The target is Protein FAM13A-like, from Boreoeutheria.

Target sequence: MPPPVVSLADCALFFCPWKPRRARAAGAAAAGRRAGSRPGEPRLFGVSLQELQQRGLAENGVPTAVRGVVEYLARHGLTQEGLFRVNGNMKVVEHLRMQMENGVHLQLGAQGEEQVRAAASLLKLFLRLLPERVIPASLQPRFLQLLQDRSNGVQETSLRDLLKELPDSHYSLLKYLCGFLTQVAANHVYNRMDIHNLATIFGPNFFQ

Starting nanobody, numbered sequentially along the chain: EVQLVESGGGLVQAGGSLRLSCVASGIASNFDYMAWYRQPPGNERDWVATIFLVNTYYADSVKGRFTVSRDNAKNTLYLQMNSLEPEDTATYYCWDYFDDIWGQGTLVTVSS

All structures and outcomes here are computed predictions, untested by experiment.

## Design 1

What does F52->L + N55->S do in the binder's CDR2?

Prediction: It gives a better predicted binder, which becomes the incumbent. F52 lay against target V6 and Q183; the smaller leucine keeps Q183 and meets P3. N55 only grazed Q183, and serine has no lasting contact. Binder R70 gains a salt bridge to target E71, though a few other contacts lapse. Neither swap can be credited alone.

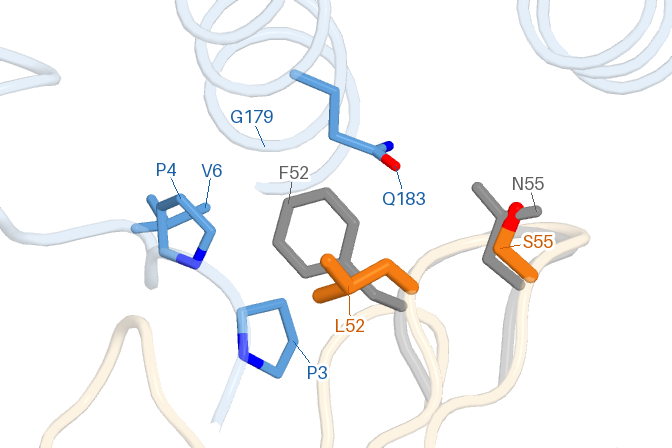
F52->L + N55->S near target P3, V6 and Q183, with old side chains gray, new ones orange and target residues blue. Here and below, any dashes link polar atoms that lie close in one sampled model; only those that persist from model to model count as bonds in the text.

## Design 2

How does Y97->F fare in CDR3?

Prediction: This is a better predicted binder and the new incumbent. Tyrosine rested on target V5, while phenylalanine rests on V6. Shedding the hydroxyl plausibly suits these nonpolar valines. Binder D99 also gains a salt bridge to target R160, while the one from binder R70 disappears.

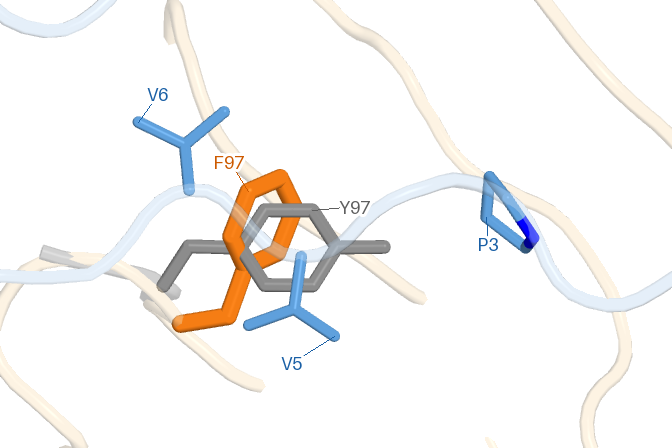
Y97->F beside target P3, V5 and V6.

## Design 3

What follows from A28->S in CDR1 + S55->G in CDR2?

Prediction: A much poorer predicted binder results. Residue 28 leaves target N60 for Y171 and S172, hydrogen bonding to the latter, and binder V54 loses target E71. Position 55 has no stable contact either way. The pose seems to shift, but either swap could be responsible.

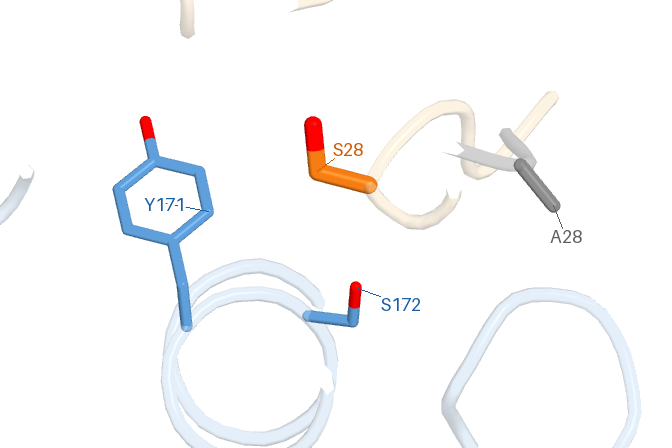
A28->S near target Y171 and S172, with the old binder laid onto the new pose.

## Design 4

What about Y33->W in CDR1 + V54->T in CDR2?

Prediction: The design is a far poorer predicted binder, with no reliable placement on the target. In the incumbent, Y33 lies against target K175, Y176 and G179 and hydrogen bonds to the backbone of Y176 and F180. Tryptophan is bulkier and lacks that hydroxyl. Threonine adds polarity where V54 touched target E71, A74 and R75. Either change might hurt.

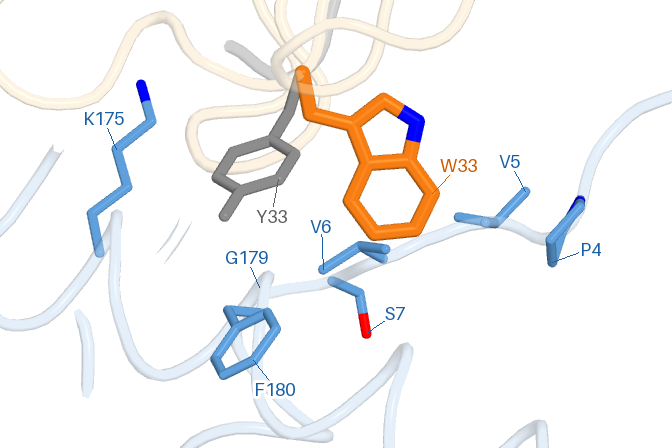
Y33->W near target V6, K175, G179 and F180, laid onto the earlier pose.

## Design 5

How does CDR3 respond to F97->K + D99->L?

Prediction: The pair makes a much poorer predicted binder, whose position is uncertain. Lysine puts a charge where phenylalanine covered target V6. Leucine cannot reproduce D99's salt bridges to target R160 and K175. Both changes look chemically unfavorable, and this design cannot separate them.

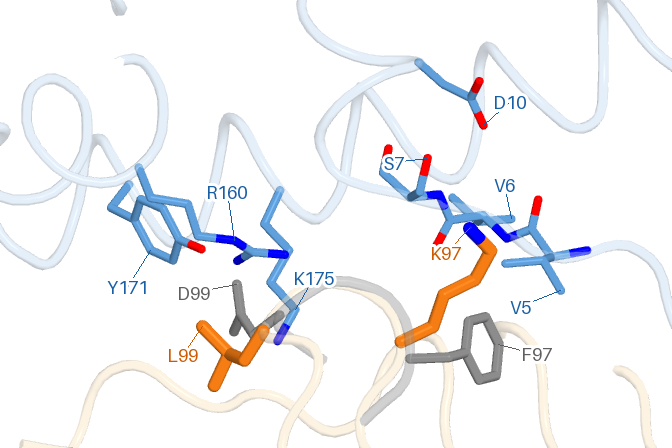
F97->K + D99->L near target V6, R160, Y171 and K175, laid onto the earlier pose.

## Design 6

Where does N30->V in CDR1 + L53->W in CDR2 lead?

Prediction: It leads to a far poorer predicted binder with no dependable pose. N30 hydrogen bonded to target N60 and R67, which valine's side chain cannot do. L53 fitted against target Y176 and F180, where tryptophan may be too large.

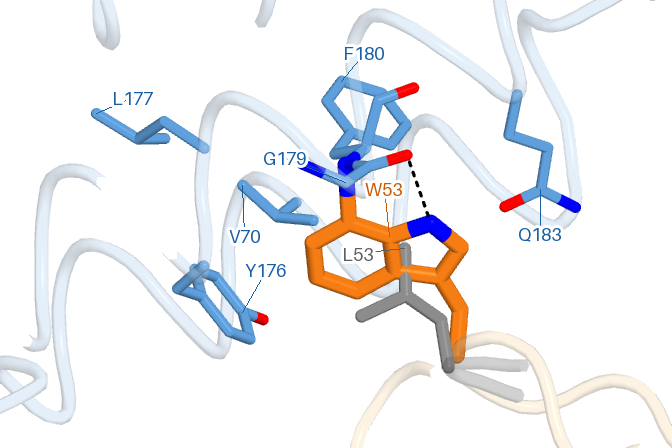
L53->W beside target Y176, F180 and Q183.

## Design 7

What happens with V54->W in CDR2 + F98->Y in CDR3?

Prediction: This is a much poorer predicted binder, and no clear arrangement emerges. F98 nestled among target V6, S7, L8, K175 and C178, possibly leaving little room for a hydroxyl. Tryptophan also adds considerable bulk where V54 met the target helix at E71, A74 and R75.

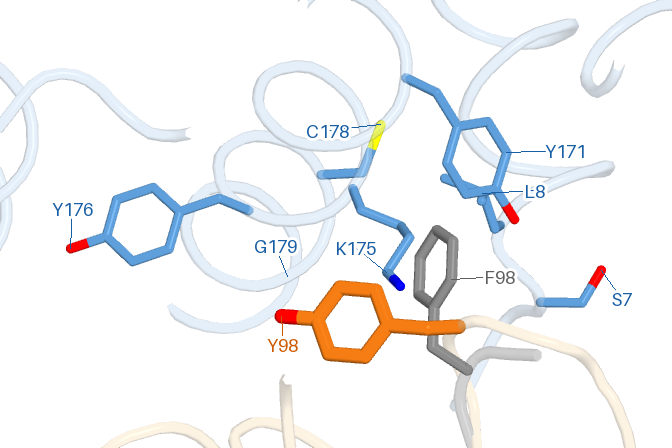
F98->Y among target S7, L8, K175 and C178.

## Design 8

What does F97->K do by itself?

Prediction: One swap is enough to make a far poorer predicted binder, without a settled pose. A flexible, charged chain is probably a bad substitute for the ring on target V6. Design 5 therefore tells us little about D99->L.

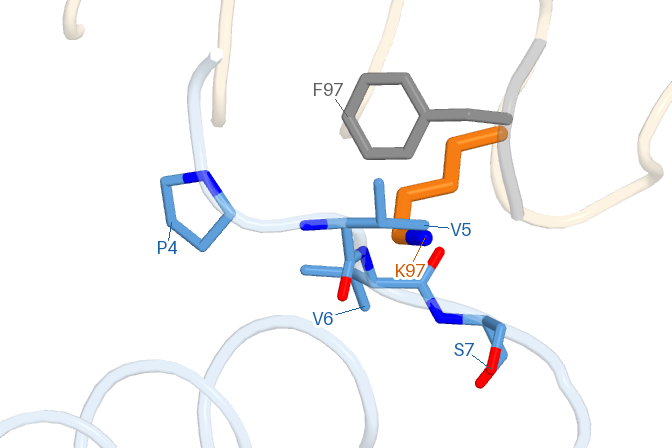
F97->K near target V5, V6 and S7, laid onto the earlier pose.

## Design 9

And if the swaps are Y33->G + F97->K?

Prediction: Again the result is a much poorer predicted binder that cannot be placed reliably. Glycine removes the ring that lay along target K175, Y176 and G179. Since F97->K is so damaging alone, glycine's own cost stays unknown.

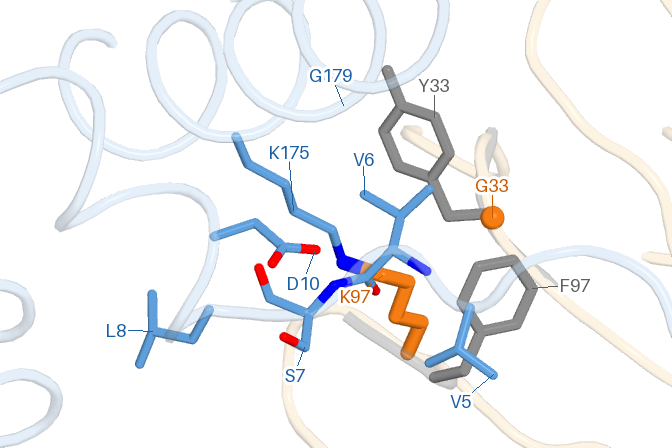
Y33->G + F97->K near target V6, K175 and G179, laid onto the earlier pose.

## Design 10

What comes of A28->M + S29->N in CDR1?

Prediction: A better predicted binder emerges and takes over as incumbent. Alanine touched only target N60, whereas methionine also reaches Q53, D168 and S172. S29 merely brushed target N60 and K175, while N29 forms a backbone hydrogen bond to N60. Wider coverage may outweigh the loss of binder D99's salt bridge to target R160, though the swaps share the credit.

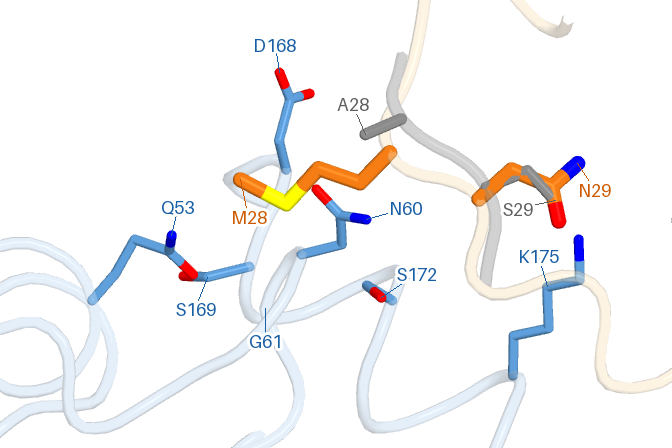
A28->M + S29->N near target Q53, N60, D168 and S172.

## Design 11

How does Y33->I fare alone in CDR1?

Prediction: It is a far poorer predicted binder, with no trustworthy pose. Y33 touched target V6, K175, Y176 and G179 while hydrogen bonding to the backbone of Y176 and F180. Isoleucine offers neither ring nor hydroxyl, so hydrophobicity alone seems insufficient. That fits the tryptophan and glycine designs too.

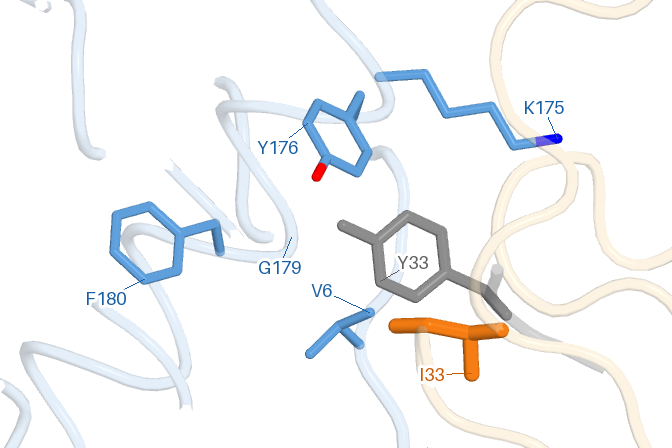
Y33->I near target K175, Y176, G179 and F180, laid onto the earlier pose.

## Design 12

What is the effect of D32->V in CDR1 + F98->S in CDR3?

Prediction: Together they give a much poorer predicted binder whose placement is unresolved. Valine cannot keep D32's salt bridge to target R67. Serine is probably too small to fill F98's place between target V6, L8 and C178. Either loss could suffice.

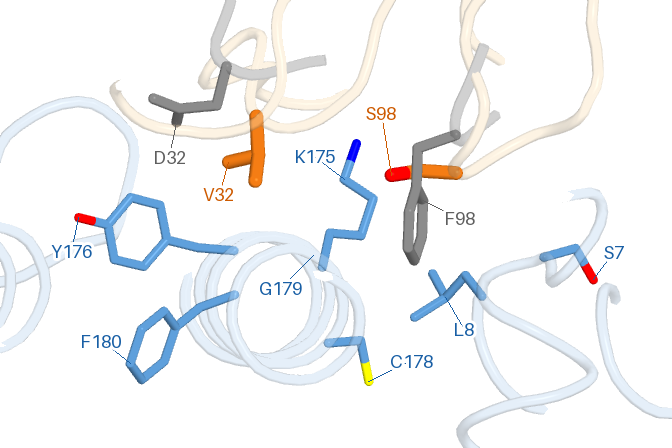
D32->V + F98->S near target L8, K175, Y176 and C178.

## Design 13

How does CDR1 take N30->Y + Y33->G?

Prediction: The outcome is a far poorer predicted binder, lacking a well-defined pose. A large ring replaces the compact amide that hydrogen bonded to the backbone of target E59 and N60. Meanwhile, glycine strips away Y33's packing and hydrogen bonds on the target helix. Their separate costs are unclear.

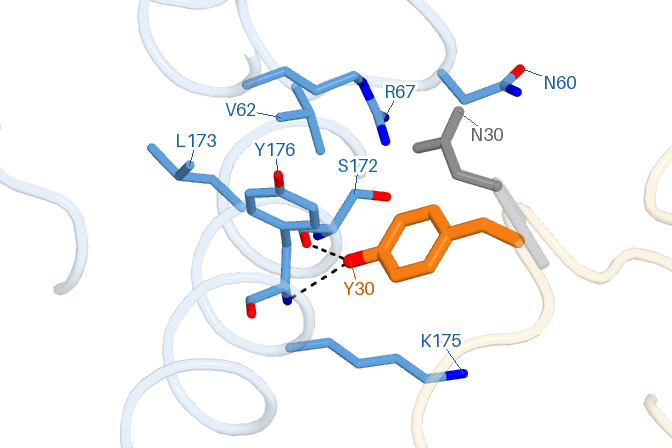
N30->Y near target N60, V62 and R67.

## Design 14

What about N30->D in CDR1 + F98->Y in CDR3?

Prediction: This too is a much poorer predicted binder, with no reliable pose. Aspartate resembles asparagine in shape but cannot donate side-chain hydrogen bonds to the backbone of target E59 and N60. Tyrosine again brings a hydroxyl near target L8 and C178. Both designs containing F98->Y fare badly, but neither isolates it.

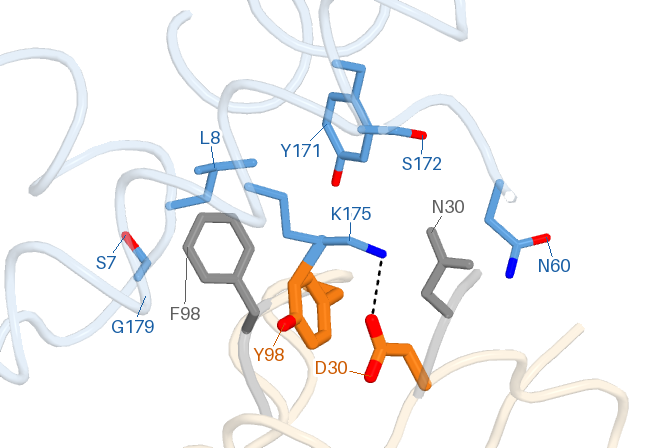
N30->D + F98->Y near target L8, N60 and K175.

## Design 15

What does T50->W in CDR2 + F97->I in CDR3 bring?

Prediction: It brings a far poorer predicted binder. Tryptophan adds target P2 to threonine's contact with P3, but binder W47 loses P3. Isoleucine touches only target V6, where phenylalanine also covered V5. Binder Y33 and V54 each lose a contact too. Crowding at 50 or losing the ring at 97 could explain this.

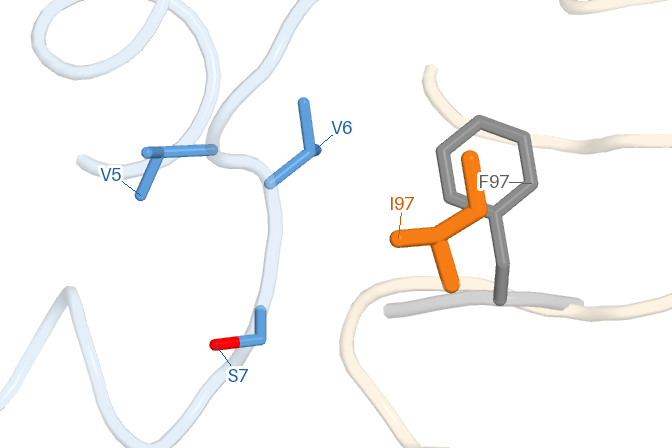
F97->I beside target V5, V6 and S7.

## Design 16

Where does N29->S + N30->G in CDR1 leave the binder?

Prediction: It becomes a much poorer predicted binder. S29 trades the hydrogen bond to target N60 for one to K175 and a contact with S172. G30 loses the bonds to target E59 and N60, and binder M28 lets go of target D168 and S172. The loop appears less well anchored. Serine at 29 was tolerated earlier, which casts suspicion on glycine without proving it.

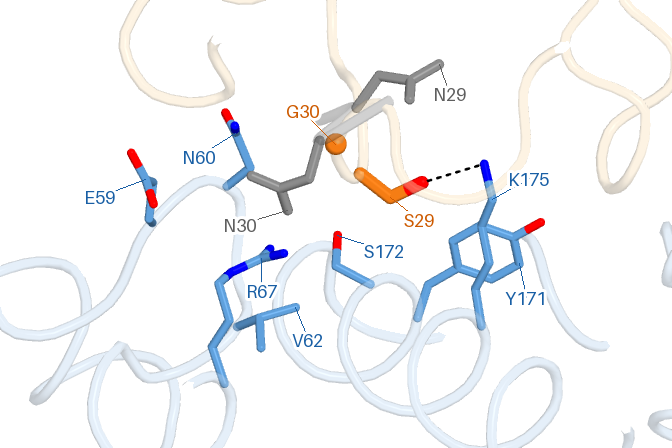
N29->S + N30->G near target E59, N60, S172 and K175.

## What the target wants

Design 10 is the best overall and a far better predicted binder than the start. It carries A28->M + S29->N + F52->L + N55->S + Y97->F.

Its sequence: EVQLVESGGGLVQAGGSLRLSCVASGIMNNFDYMAWYRQPPGNERDWVATILLVSTYYADSVKGRFTVSRDNAKNTLYLQMNSLEPEDTATYYCWDFFDDIWGQGTLVTVSS

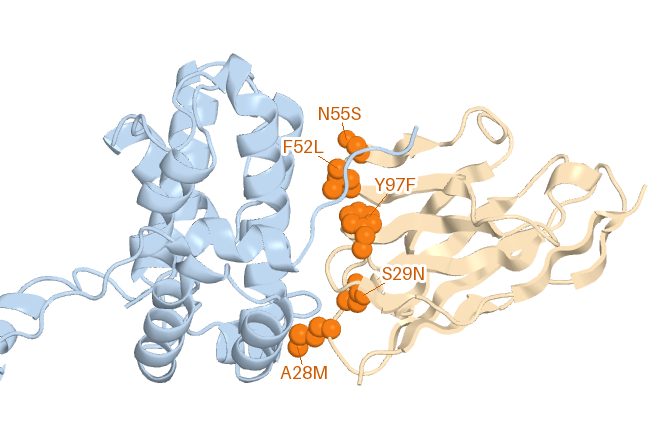
The final complex, with the target pale blue, the binder pale orange and side chains that differ from the start as orange spheres.

The predictions favor tyrosine at binder position 33, packing along the target helix and hydrogen bonding to its backbone, and phenylalanine at 97, against target V5 and V6. These preferences rest on single swaps.

Evidence for the rest is less direct. The best model has binder F98 between target L8 and C178, and the moderately sized nonpolar L52, L53 and V54 on the target's helices. Binder M28 spans target N60 and S172, while N29 and N30 hydrogen bond to the target loop around N60. Acidic binder residues meet the target's positive charges, D32 pairing with R67, and D96 and D99 with K175.

The predictions argue most clearly against isoleucine at 33 and lysine at 97. Paired swaps also suggest avoiding tryptophan at 50, 53 or 54, and leaving N30, D32 and F98 unchanged.